A lone tryptophan, in the loop that ends the chain, marked one edge of the site on the target, a transcriptional regulatory protein from Thermosipho. Beside it lay a largely nonpolar helical surface bordered by glutamates and lysines. The binder was a nanobody that met this surface through CDR2 and CDR3. All structures and outcomes described here were computed, and none was measured experimentally.

The target sequence, possibly one domain of the protein, was: MKTNEIKKGEKIFEEGQEANSVYLIKSGEVVVKFGQLEEKLEKNDVIGIESLINENYTESAIAHTDVKLTELTPEEFKELYSGTDVEKKAIKSFTKRTMKLLGWL

The starting nanobody was: QVQLVESGGGSVQAGGSLRLSCAASGKTSGIEVLGWFRQAPGKEREGVAALNRRVDATYYADSVKGRFTVSLDNAKNTVYLQMNSLKPEDTALYYCAASESPLALFKLPRGFGYWGQGTQVTVSA

In silico complex, binder last:
Amino acid sequence: MKTNEIKKGEKIFEEGQEANSVYLIKSGEVVVKFGQLEEKLEKNDVIGIESLINENYTESAIAHTDVKLTELTPEEFKELYSGTDVEKKAIKSFTKRTMKLLGWL
Amino acid sequence: QVQLVESGGGSVQAGGSLRLSCAASGKTSGIEVLGWFRQAPGKEREGVAALNRRVDATYYADSVKGRFTVSLDNAKNTVYLQMNSLKPEDTALYYCAASESPLALFKLPRGFGYWGQGTQVTVSA
């Protein structure tokens, strides 16, 4: 588990890249891009949850402002956040974006 | 291991209602997501509705939103699909499915490891 500081405009990960990390946003704003859609995420939001199911990233994540992230392995995220509100919010948020992309909403 | 048994299928005229039941037995405490799928003749199996127990949320395919309701009775380990305002295009074999992964909906239908045998729903014009 480590803290990453990302400057405005820099990519955190790209769609299609192998997903090895989950990121918790500690400060700043991140834009995620998926298909022709995008969404802005902020403090306490989680990105990169695809790594929990051994998938490639399904979205690109870019710092919209200067951003501080906690980077976790899937194992660390499960150990620290299983059953927490952080995990529940992350699952709901990512499920909603996936369903928009797949046309289920 | 989990076993799923569907019931409540049948024939109904367009505009009618049916309620499907899926009784889950076995090691059900680990089940995080329960869902309904359907397959019409000559078509691929498609998702209809799902309930994620981890996050207490429900999801519906656009074609059924507003007409179908998925619900869970935890005491009976039974998931229901209330189907209202039925149309001939709802005619299909309906399957109950379950997953131990709270992320099952990211990989439809492959995110579901347990399946029932299905119950037939036929809607006449």

The first design carried Y59L, replacing a CDR2 tyrosine that rested against target T95 and W104. According to the model, the swap likely diminished binding greatly relative to the start. No reliable pose emerged, but leucine may have lacked the reach and flat ring needed to lie against the tryptophan.

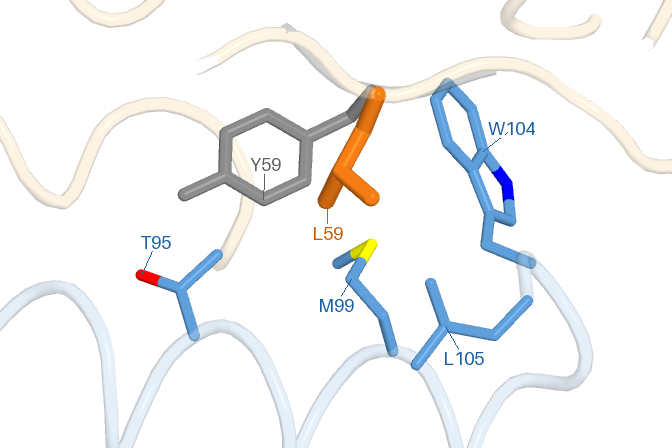
Y59L laid onto the earlier pose, with the old side chain in gray, the new one in orange and target T95, M99, W104 and L105 in blue. The close-ups each come from a single predicted structure, whose polar contacts are dashed; the text follows the consensus of the predictions, so the two can differ.

V55L lengthened a CDR2 valine lodged among target K88, I91 and K92. With the starting design as reference, predicted affinity decreased. The leucine's placement was uncertain; a compact side chain plausibly fitted better so close to the helix.

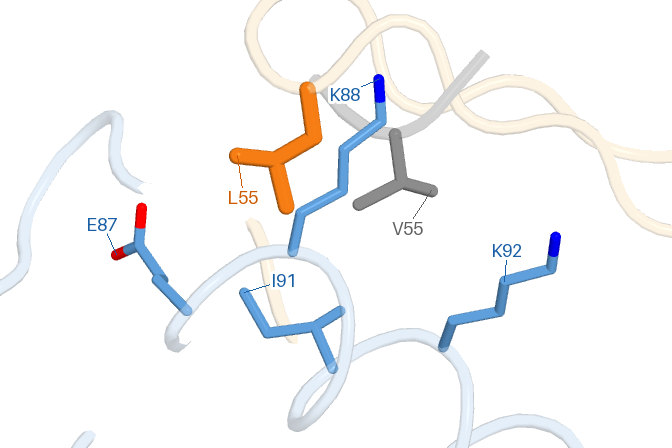
V55L beside target E87, K88, I91 and K92.

In CDR3, F106I replaced a ring that touched target I53, F94, T95 and T98. The prediction read as probably no real difference, and the swap was not kept. Isoleucine retained I53 and F94 while losing the threonines, which suggested that the more hydrophobic contacts were sufficient in this pose.

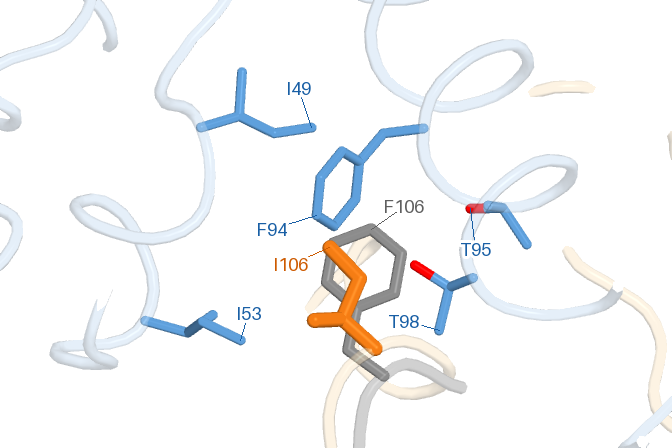
F106I among target I49, I53, F94, T95 and T98.

The next design combined R54S and L105T. Binder R54 had formed a salt bridge with target E87, and binder L105 had lain against target T95 and M99. The pair's computed affinity trailed far behind that of the start, and its pose was unresolved. Lost charge pairing and lost nonpolar surface could each have contributed.

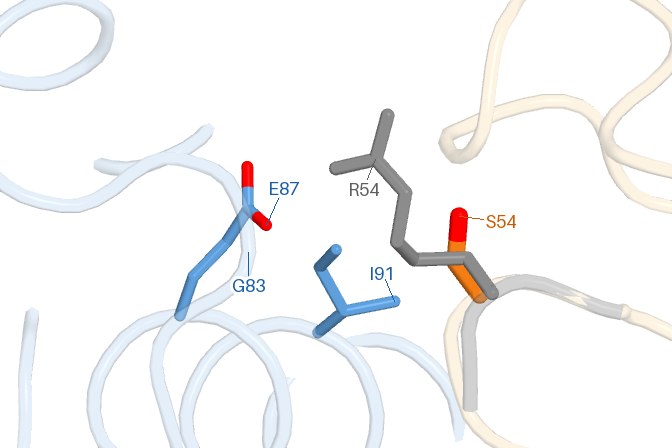
R54S laid onto the earlier pose near target G83, E87 and I91.

R54A, made alone, reduced the arginine paired with target E87 to a methyl side chain. So edited, the nanobody was expected to bind less strongly. The model could not place it with confidence, but alanine cannot form a salt bridge, the likely source of the loss.

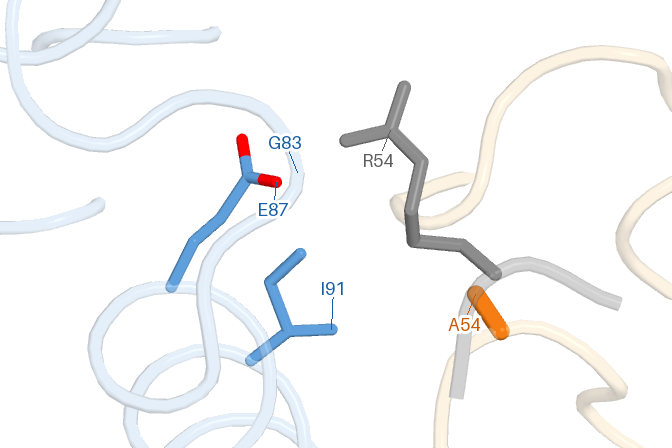
R54A near target G83, E87 and I91.

Y59V put a short, branched residue in place of the tyrosine lying on target T95 and W104. The model indicated that binding was likely much diminished. No dependable contacts were obtained; as with leucine, nonpolar character alone seemed a poor substitute for the ring.

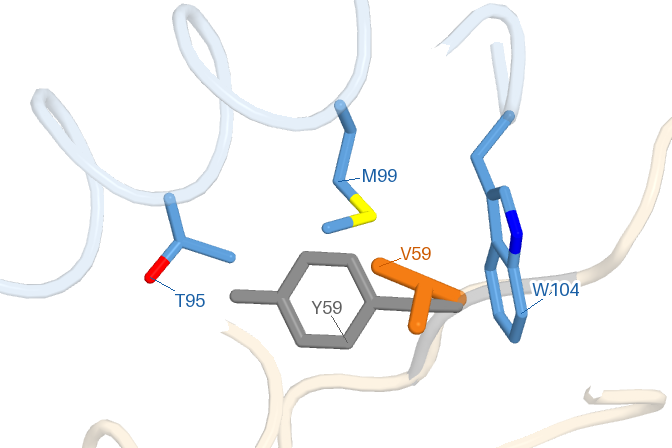
Y59V laid onto the earlier pose beside target T95, M99 and W104.

Y59D and F106M together removed the binder's rings from target T95 and W104 and from the patch around target F94. Modelled affinity fell steeply from that of the start, with no settled pose. An acidic side chain would plausibly suit the tryptophan's surroundings poorly, although the effects of the two swaps could not be separated.

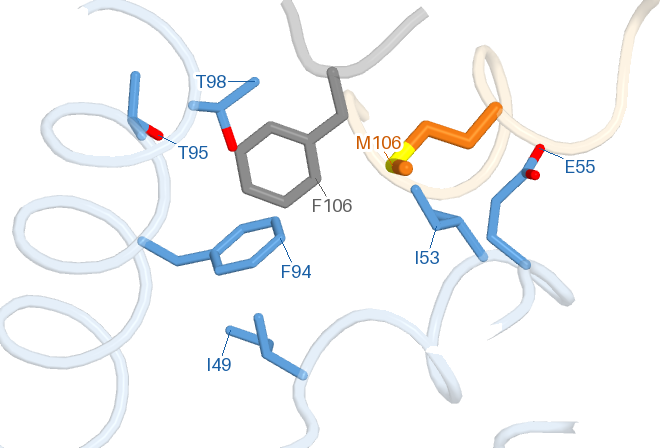
F106M laid onto the earlier pose among target I49, I53, E55, F94, T95 and T98.

Y59H exchanged the tyrosine against target T95 and W104 for another aromatic residue. The computed result pointed to a large loss in affinity. The geometry was uncertain, but histidine is smaller and more polar, so the position appeared to need tyrosine's size, or perhaps its hydroxyl, beyond aromaticity alone.

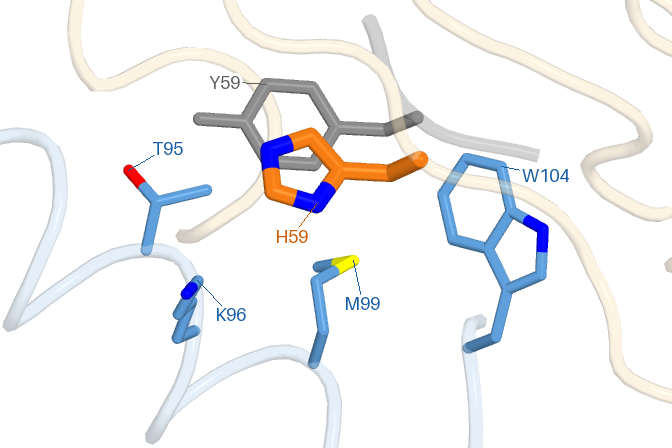
Y59H beside target T95, K96, M99 and W104.

R54K placed lysine where arginine had paired with target E87. Its predicted affinity trailed that of the start, and no trustworthy pose was found. Since both alanine and lysine fell short, charge was probably only part of the requirement: arginine reaches further and can offer a carboxylate paired hydrogen bonds.

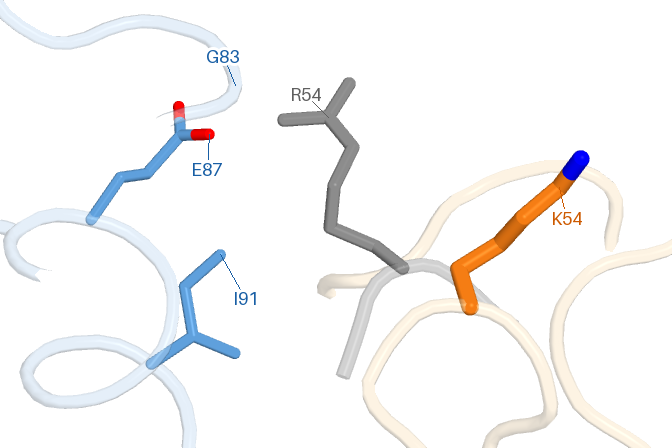
R54K near target G83, E87 and I91.

P102Y replaced a CDR3 proline that sat against target I91. This nanobody was predicted to bind less strongly than the start. Its contacts could not be assigned, but the swap may have relaxed a useful backbone constraint or added more bulk than the spot allowed.

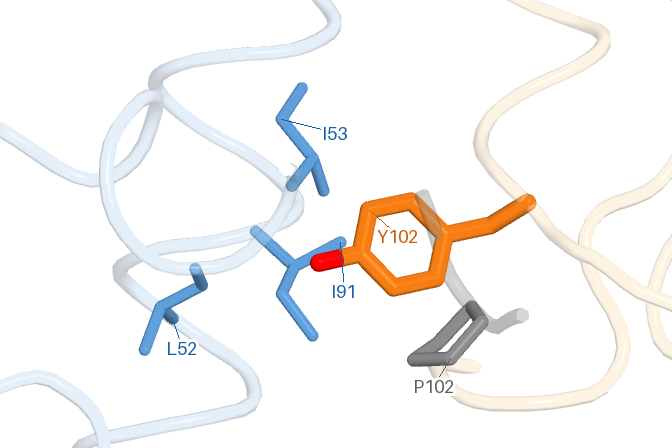
P102Y beside target L52, I53 and I91.

V33I enlarged a CDR1 residue that had no persistent contact with the target. By the model's account, it likely weakened binding. No clear pose resulted, and the contacts did not explain the loss.

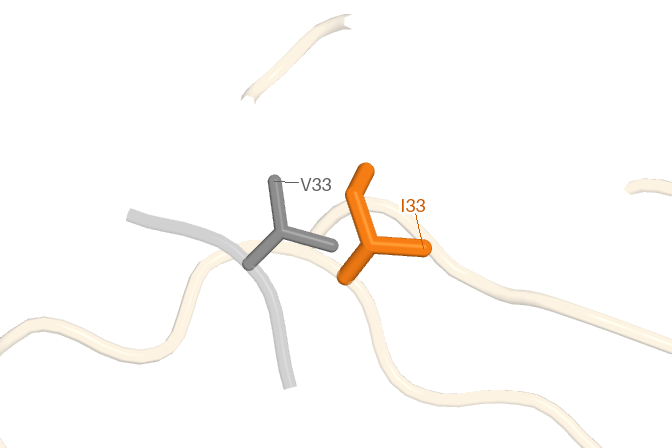
V33I, with no target residue close enough to be drawn.

L103Y altered a CDR3 leucine nestled against target I49, L52, I53 and I91. Relative to the start, predicted affinity increased greatly, and this became the best design so far. The tyrosine gave up I49, kept the other contacts and formed a hydrogen bond to target E87, while binder F106 gained target I91. The ring probably preserved the nonpolar packing while carrying a hydroxyl out to the acidic rim of the patch.

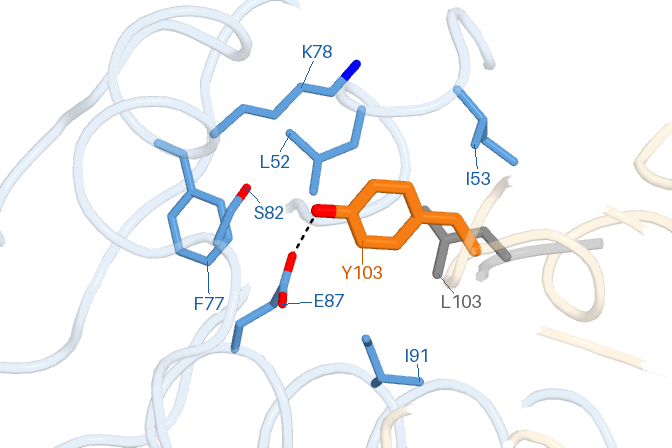
L103Y among target L52, I53, F77, K78, S82, E87 and I91.

With Y103 carried forward, S101N changed a CDR3 serine that made no lasting target contact. The prediction amounted to a large loss in affinity. Asparagine only grazed target I53, while binder Y103 gained target I49 and binder F106 gained target T95. These contacts did not account for the loss; the loop may have needed a small residue to hold its shape.

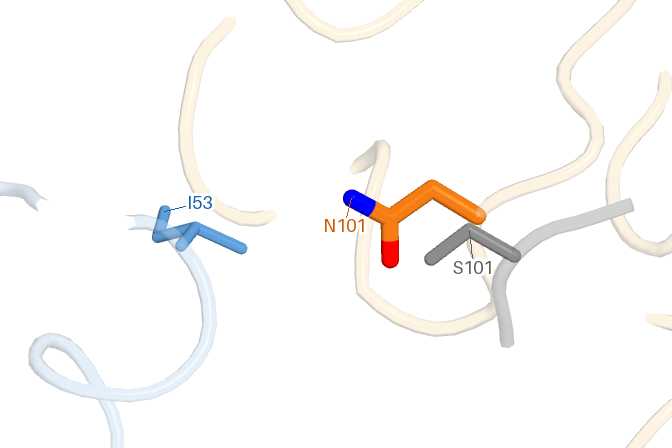
S101N beside target I53.

G111S added a side chain to a CDR3 position that did not regularly touch the target. Its computed affinity fell below that of the best design so far. The serine made no steady contact either, but the pose shifted: binder D62 reached target W104 and binder L105 reached target F94 and T98, while binder Y103 and F106 left target I53 and F106 also left target I49. Glycine may have permitted a backbone shape that seated those rings better.

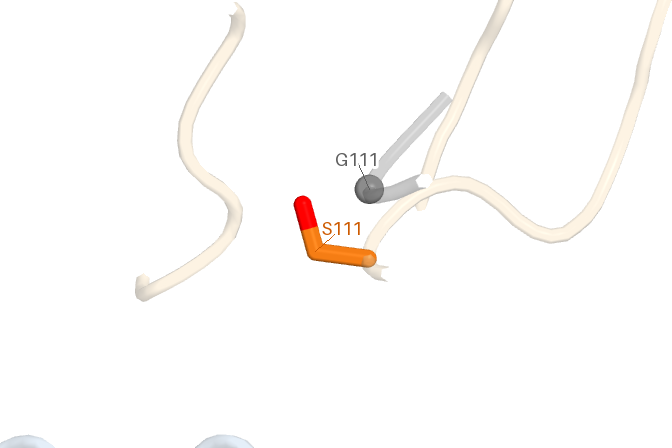
G111S, with no target residue within drawing distance.

R53K and R110S were then made together. Binder R53 had no stable target contact, and binder R110 merely brushed target E55. With both swaps, the nanobody was expected to bind more strongly, and it became the best design so far. Neither new residue touched the target consistently, so the contacts left the gain unexplained, and neither swap could be credited alone.

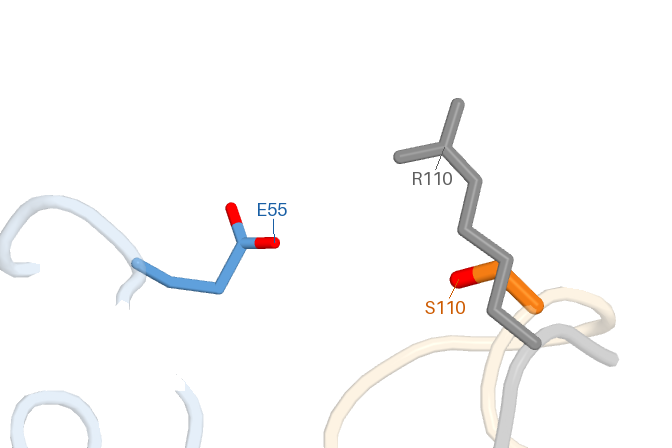
R110S near target E55.

On this background, S101N again replaced the serine that lacked a steady target partner. The model suggested that binding was likely reduced sharply. Asparagine once more only skimmed target I53, and the recurrence supported the inference that the loop itself accommodated serine better.

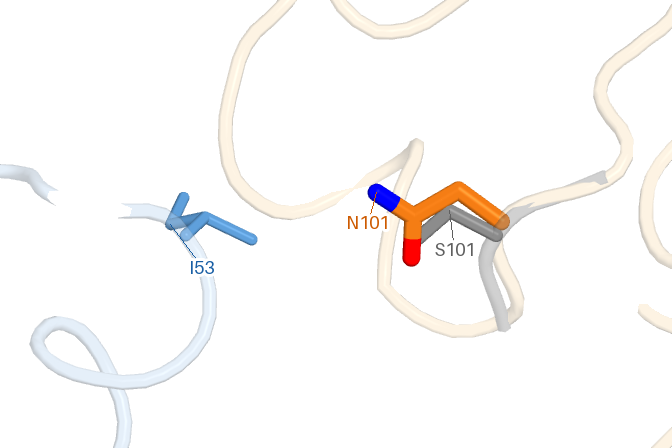
S101N next to target I53.

K107F replaced a CDR3 lysine that lay against target E55 and formed a salt bridge with it. Against the best design so far, modelled affinity rose, and the swap was carried forward. In a shifted pose, phenylalanine settled on target T98, L102 and W104. Binder P102 gained target I91, and binder Y103 exchanged target I53 for F77 and K78; binder Y59 lost target W104, and binder L105 lost target M99. Burying a ring beside the tryptophan probably outweighed a salt bridge exposed to water, though the wider rearrangement may have contributed.

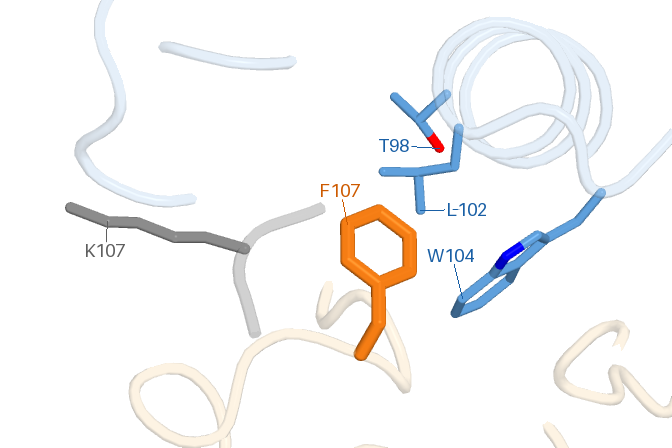
K107F with target T98, L102 and W104, the old binder laid onto the new pose.

N52W and Y59S changed two CDR2 residues, an asparagine in glancing contact with target I91 and the tyrosine now resting on target T95. The model implied a probable large loss in affinity against the best design so far, and gave no credible pose. This agreed with the earlier replacements of Y59, although crowding by the new tryptophan could not be excluded.

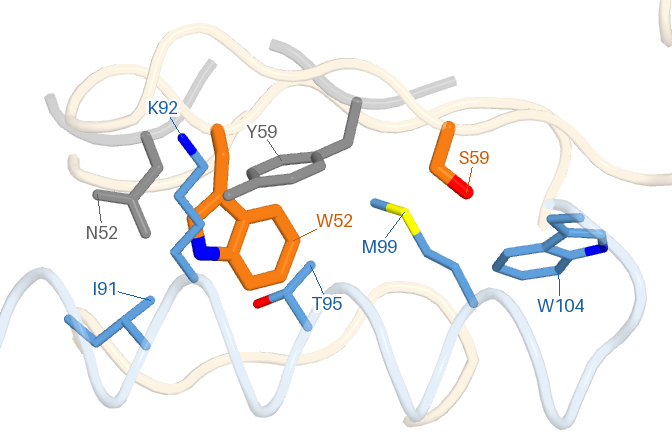
Y59S and N52W beside target I91, K92, T95, M99 and W104.

Y103R was paired with S110R. Binder Y103 had contacted target L52, F77, K78, E87 and I91, with its hydrogen bond to E87, while binder S110 lightly touched target E55. The affinity predicted for the pair lay far below that of the best design so far, and the pose was indeterminate. A charge in the tyrosine's largely nonpolar seat was a plausible cause, but the restored R110 may have shared in the loss.

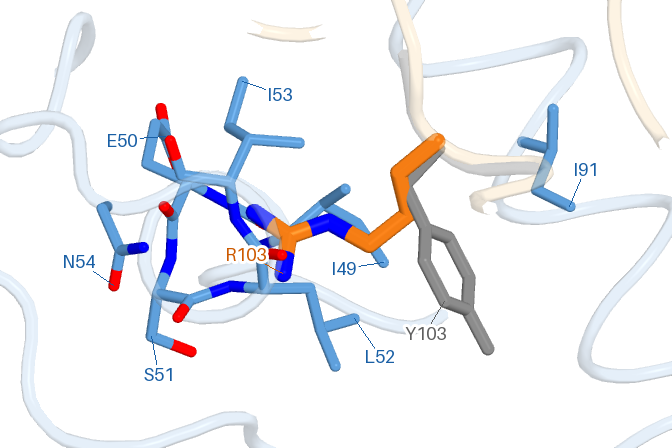
Y103R laid onto the earlier pose among target I49, L52, I53, I91 and neighbouring residues.

The best design overall carried R53K, L103Y, K107F and R110S. Its interface was modelled with confidence, and it was predicted to bind far more strongly than the start.

Its sequence was: QVQLVESGGGSVQAGGSLRLSCAASGKTSGIEVLGWFRQAPGKEREGVAALNKRVDATYYADSVKGRFTVSLDNAKNTVYLQMNSLKPEDTALYYCAASESPYALFFLPSGFGYWGQGTQVTVSA

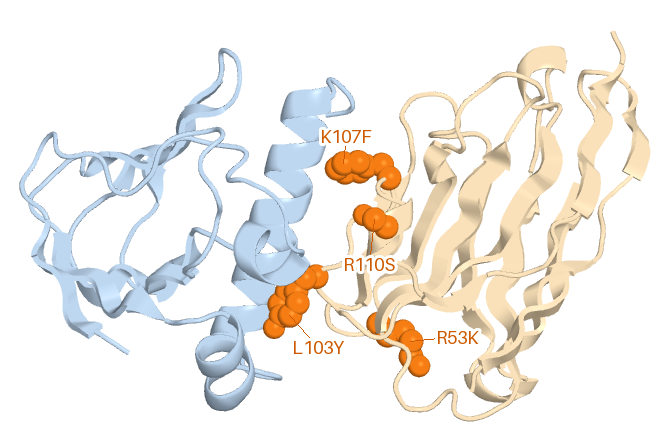
The final complex, with the target in pale blue, the binder in pale orange and the side chains that differ from the start as orange spheres.

Taken together, the predictions favored a binder that covered the target's nonpolar helices and terminal tryptophan with hydrophobic side chains while supplying polar partners for target E87. In CDR3, they favored tyrosine at 103, packing between target L52, F77 and I91 and hydrogen bonding to E87, and phenylalanine at 107, against target T98, L102 and W104. Binder P102 covered target I91, and binder L105 covered target I53, F94 and T95. Binder F106 ended on target M99 and W104, and its tolerance of isoleucine was seen only in the starting pose. At the margins, binder L108 met target E55, and the binder's framework residues A61 and D62 met target W104.

In CDR2, the predictions favored arginine at 54 for the salt bridge to target E87, a compact valine at 55 against the helix, and a full tyrosine at 59 over target T95. They disfavored smaller residues at 59, lysine or alanine at 54, and added bulk at 55 or 102. They also argued against enlarging binder V33, S101 or G111, where even modest swaps lowered predicted affinity although the original residues had no steady contact with the target.